The target is a Tat pathway signal sequence domain protein from Hyphomicrobiaceae, possibly a single domain of it. The site is mostly beta strands with adjoining loops, and the binder is a nanobody.

Target sequence: MLLLGLGTAVAEEGNIAIELNKLEAHDKDCRAYFVIDNKNDNSYETLKLDIVLFRPDGVIGQRFAVELAPLKAKKRTVKLFDVAGTACDEVGSFLINEVLECKADSGEVSDCLQDISVSSRTDNQLTK

Starting nanobody: EVQLVESGGGLVQAGGSLRLSCVASGIKDAFLTAAWYRQPPGNERDWVATINLWETRYADSVKGRFTVSRDNAKNTLYLQMNSLEPEDTATYYCWDQSINIWGQGTLVTVSS

Here is the predicted structure of the unmutated complex.
């Protein structure tokens, strides 16, 4: 009788949830709306990300350093990010390539990428 | 409090040059990704140039004439504008894209 098939293989659900909520044209740029839900008891003073934009054909188009902090504990925050010089039909997807710096109110945090989960409500993917 | 303050705008004749500066205060390591935009009178705001940790990018209309640069020690973003034309007349804004903070703008007028 096998009763061990329900082992808790913990996939990191990520307590910093980043959702690509909307893309909309703004002048000649593409405005991205990110909803960040910090489910941790920590607030974050710094969360700097290396983000890569891919064109619709899958070729790298641009690369950005962005700051998402401050993020209050147990709170959702909306961040707007305009993709400079780029129309929305030129946006394929976004990749969180690397966490450049991550600092909570408790000090430096070494594994914030693992604590980030990503999703999209759009046809454009957000991955890590 | 984070503030971005542009300076260096003014009246210049066609063919001339100007250097715009944008000084950040209230933050360390400003301009991780930053841009210059311009808004011609009665028109929408147009992207001019971007600088990030890895590269610079320029709008086609300014390539070869404008150069964006950054001085980390002075927490300052620059736009060197050469071979100015009347169509470069606009209010120029700096933008720290990585923290989504705008400056108030500096007016550049290029006369023929």

Residues are numbered sequentially along each chain. The site includes target strand residues K48, D50, Q62 to E67 and L80 to V83, with loops around K28 and A84. All structures and binding changes here come from computation, not from laboratory measurement.

What does S98T do in CDR3, where the binder's serine makes a backbone-to-backbone hydrogen bond with target E67?

Prediction: The mutant comes out ahead and becomes the best design so far. T98 keeps that bond, adds one to the target's A65 backbone, and rests against K48, A65 and V66. Its methyl group probably adds packing while orienting the hydroxyl.

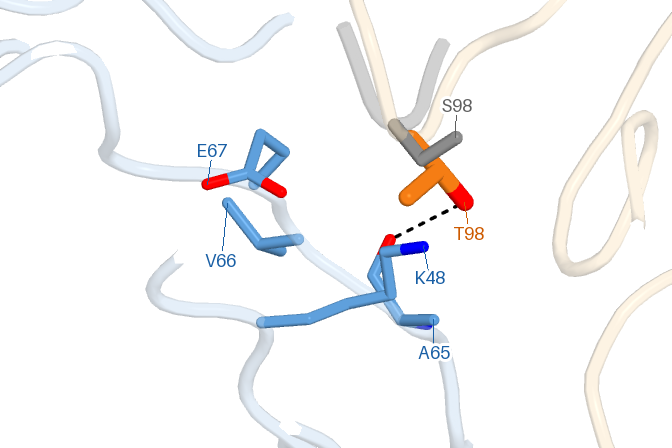
S98T beside target K48, A65, V66 and E67, with the old side chain gray, the new one orange and target residues blue. Each close-up shows one of several predicted models, with close polar atoms joined by dashes; the description keeps to bonds found in a majority of the models.

Binder N52 lies against target R63, and binder W95 against target D82. What follows from N52I with W95I?

Prediction: Predicted affinity is far lower. I52 touches target R63 and F64, but I95 makes no lasting contact, and binder Q97 leaves target F81. Losing the broad tryptophan ring may be responsible, though neither edit is tested alone.

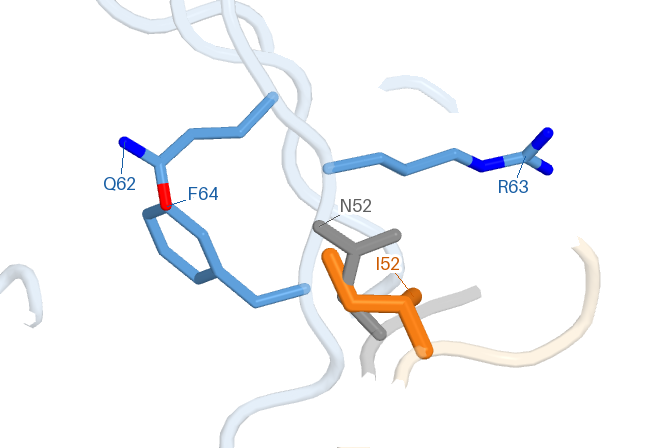
N52I with target Q62, R63 and F64.

How does R57G fare, given that this CDR2 arginine leans on target Q62?

Prediction: The edit is computed to be unfavorable. Glycine has no steady contact with the target, which suggests that reaching Q62 matters. It may also loosen the binder's backbone.

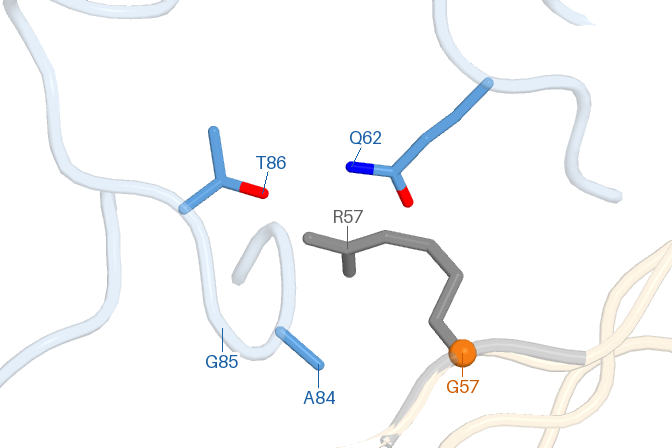
R57G with target Q62, A84, G85 and T86.

What about L53F with R57K? Binder L53 touches target D50 and R63 to A65, bonding backbone to backbone with R63, while R57 meets target Q62.

Prediction: The pair is predicted to be neutral and is not kept. F53 retains the backbone bond and trades target D50 for L100, and K57 still reaches Q62. Both replacements seem to preserve the original roles.

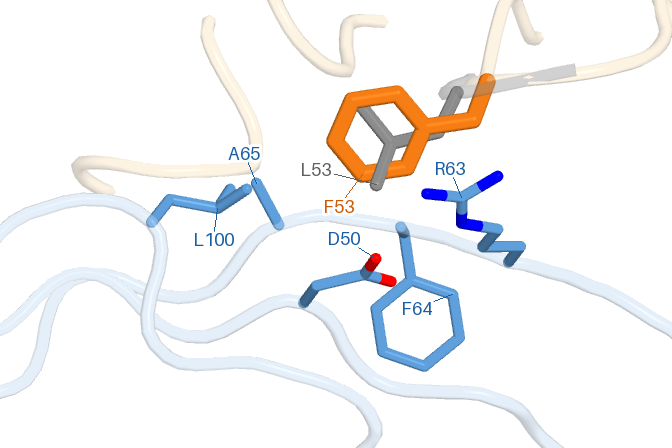
L53F with target D50, R63, F64, A65 and L100.

In CDR1, binder L32 sits against target K48 and A65. What happens with L32R?

Prediction: Predicted affinity is about the same, and leucine stays. R32 gives up that packing and brings a positive charge near K48, while binder R57 gains a hydrogen bond to target Q62. The flexible side chains may let water soften the repulsion.

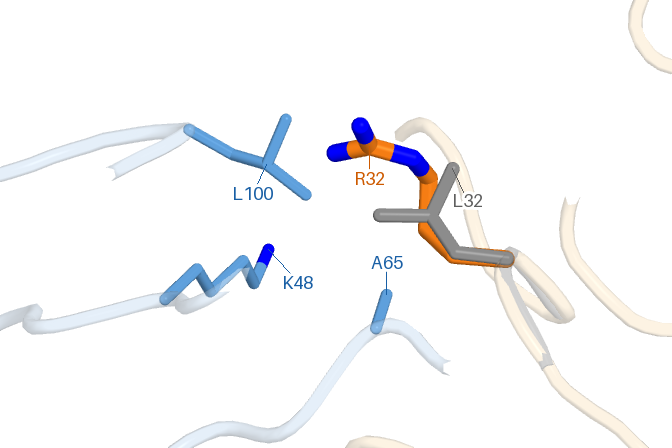
L32R with target K48, A65 and L100.

Binder A35 only grazes target A84. What is the effect of A35K?

Prediction: The mutant falls far behind in the prediction. K35 presses on A84, but binder Y37 loses its packing with target D29 and A84. New contacts elsewhere, including a salt bridge from the binder's own D29 to target K48, do not compensate. A long, charged side chain probably crowds this spot.

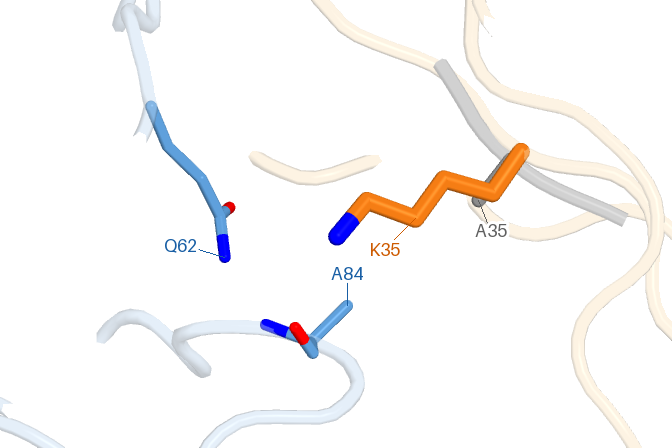
A35K with target Q62 and A84.

Binder T33 touches target F64 and hydrogen-bonds to the A65 backbone, while binder T50 just brushes target A84. How do T33D and T50V do together?

Prediction: Predicted affinity decreases sharply. D33 keeps the bond and touches F64 and A65, V50 remains marginal, and binder W47 loses contact with A84. Burying a charge beside phenylalanine could be costly, although the valine may contribute.

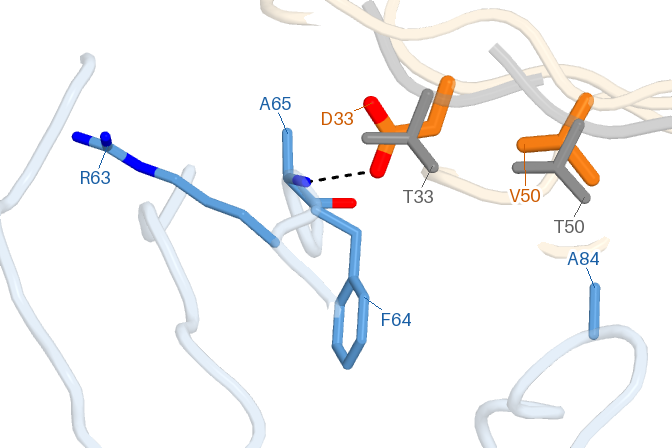
T33D and T50V with target R63, F64, A65 and A84.

What if E55G is paired with T98M? Binder E55 scarcely reaches target G61, whereas T98 lies along the target strand, bonded to the A65 and E67 backbones.

Prediction: The combination is predicted to be deleterious. G55 has no steady contact. M98 packs against target K48 and A65 to E67 but lacks a hydroxyl for the A65 bond, a plausible cause that this pair cannot isolate.

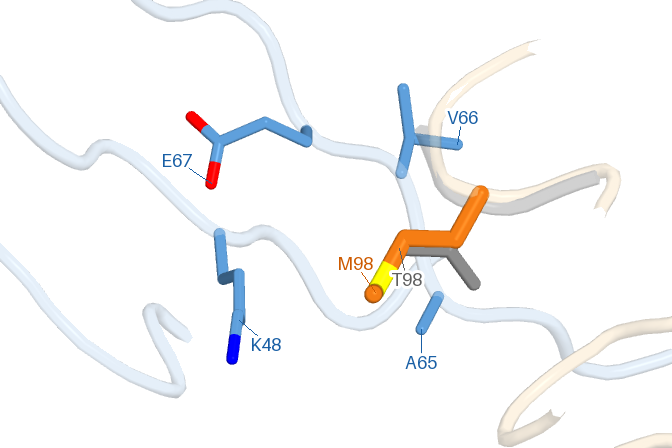
T98M with target K48, A65, V66 and E67.

What comes of L32E with T33S? Binder L32 contacts target K48 and A65, and binder T33 contacts target F64 and the A65 backbone.

Prediction: Predicted affinity increases, and both edits join T98 in the best design so far. E32 forms a salt bridge with K48, S33 keeps the hydrogen bond to A65, and binder W54 gains target F64, A65 and L100. Either the charge pair or a closer fit around the smaller serine could explain this.

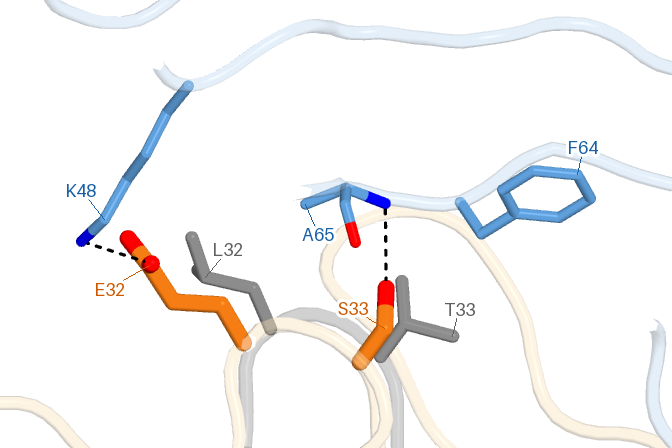
L32E and T33S with target K48, F64 and A65.

With binder E32 now salt-bridged to target K48, what does E32Y change?

Prediction: The mutant comes out level in the prediction, so glutamate remains. Y32 lies against target K48 and A65. Its packing may replace the salt bridge, or the bridge may be worth little.

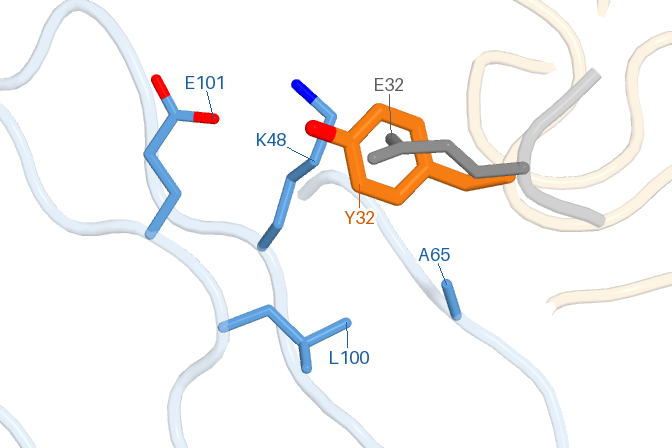
E32Y with target K48, A65, L100 and E101.

Binder E55 now hydrogen-bonds to the backbone of target R63. How does E55S compare?

Prediction: Predicted affinity hardly moves, and the edit is not kept. S55 loses contact, and the binder's CDR2 rearranges: N52 also gives up its bond to the R63 backbone, while L53 gains one. These shifts may roughly cancel.

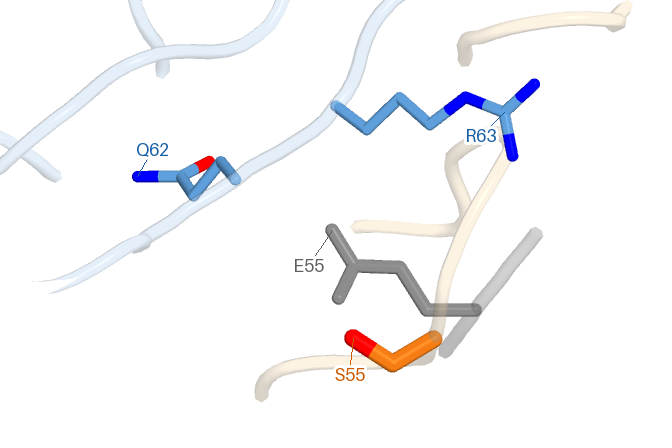
E55S with target Q62 and R63.

Binder S33 bonds to the target's A65 backbone, and binder R57 packs and hydrogen-bonds with target Q62. What do S33D and R57Q bring?

Prediction: They are computed to be strongly unfavorable. D33 keeps its bond and meets target F64 and A65, while Q57 only skims G61 and Q62. Aspartate at 33 again accompanies a large drop, suggesting a poorly accommodated charge, though the lost arginine contacts may also count.

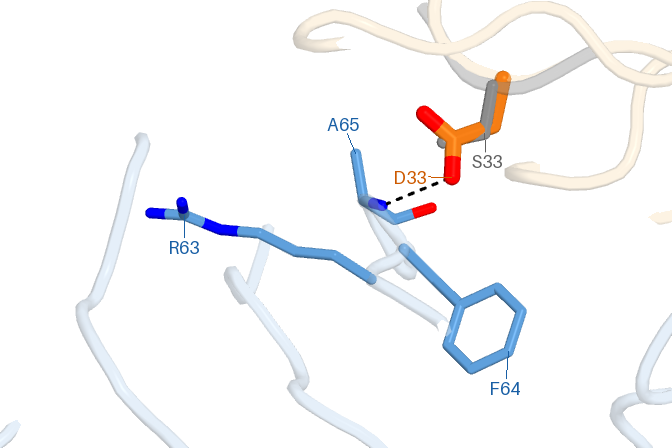
S33D with target R63, F64 and A65.

What does T98F do, where the binder's threonine touches target A65 to E67 and bonds to the A65 and E67 backbones?

Prediction: Predicted affinity is lower. F98 adds contact with target K48 and keeps the E67 bond, but the A65 bond disappears and binder I99 leaves E67. As with methionine, bulk seems a poor substitute for a well-placed hydroxyl.

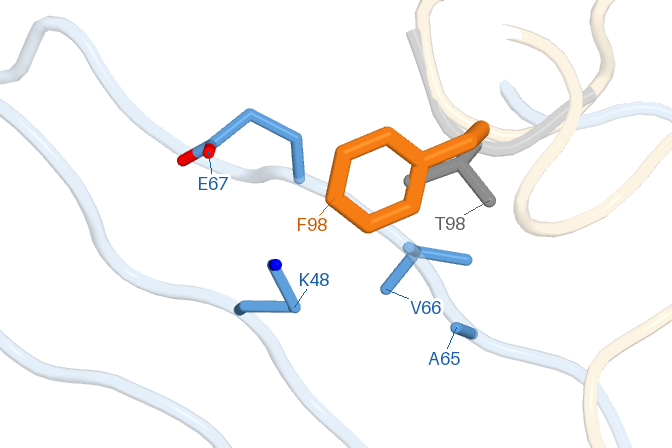
T98F with target K48, A65, V66 and E67.

In CDR2, binder N52 hydrogen-bonds to the backbone of target R63. What follows from N52T?

Prediction: The edit is predicted to be beneficial and enters the best design so far. T52 keeps the bond and adds packing against target F64. Binder E55 gains contact with target Q62, and binder R57 and W95 with target A84, which binder Y37 releases. Threonine probably suits the spot by offering both a hydroxyl and a methyl group.

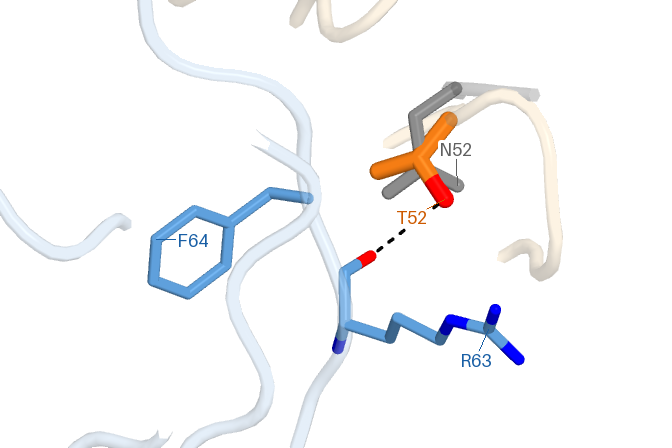
N52T with target R63 and F64.

Binder W54 spreads across target D50, R63, F64, A65 and L100. How does W54V fare?

Prediction: The mutant comes out behind in the prediction. V54 reaches only R63, and binder E55 and W95 lose their recently gained contacts. Valine is probably too small to cover this surface.

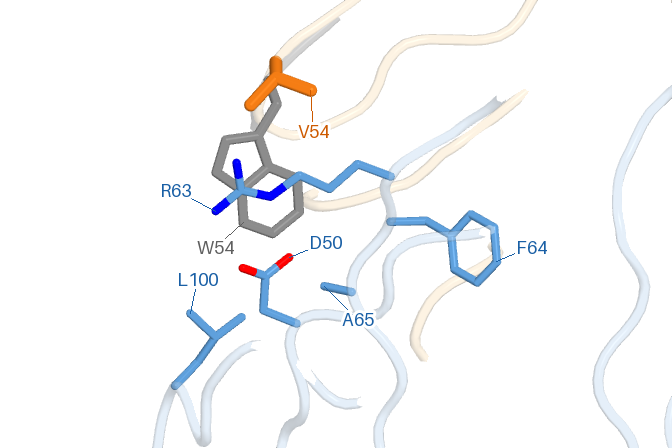
W54V with target D50, R63, F64, A65 and L100.

What happens when E32L restores the binder's leucine in place of the glutamate paired with target K48?

Prediction: The edit is predicted to be neutral, and E32 stays. L32 rests on target K48 and A65 without a salt bridge. This suggests that the earlier gain from L32E with T33S owed more to the serine.

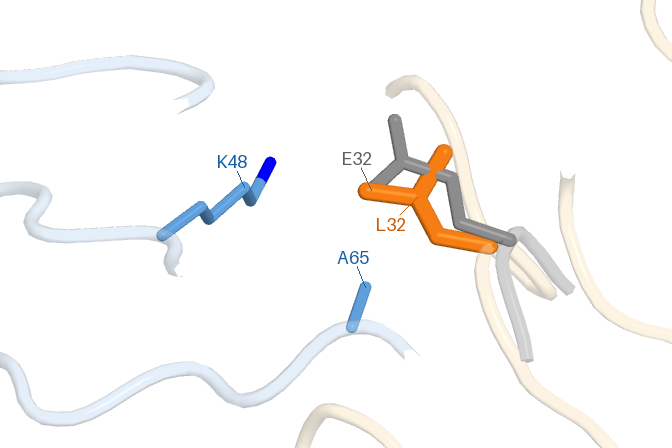
E32L with target K48 and A65.

The best design overall carries L32E, T33S, N52T and S98T. It comes out far ahead of the start in the prediction, with a confidently modelled interface.

Final nanobody: EVQLVESGGGLVQAGGSLRLSCVASGIKDAFESAAWYRQPPGNERDWVATITLWETRYADSVKGRFTVSRDNAKNTLYLQMNSLEPEDTATYYCWDQTINIWGQGTLVTVSS

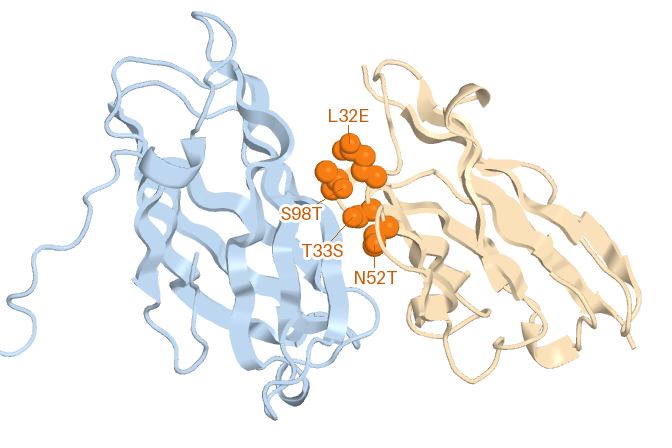
The final complex, with the target pale blue, the binder pale orange and side chains that differ from the start as orange spheres.

What does this target want from a binder?

The predictions favor small hydroxyl-bearing residues that hydrogen-bond to the backbone of the target strand from R63 to E67: serine at binder position 33 and threonine at 52 and 98. Around them, they favor a broad aromatic ring at 54 and a long, positive side chain at 57 that reaches target Q62. Binder W95, against target D82 and A84, probably matters too, though it is changed only in a pair. Binder position 32 tolerates varied chemistry, and 53 and 55 show some freedom.

The predictions disfavor lysine at binder position 35, bulky residues at 98, and trimming 54 or 57. Aspartate at 33 also looks best avoided, although it appears only alongside other edits.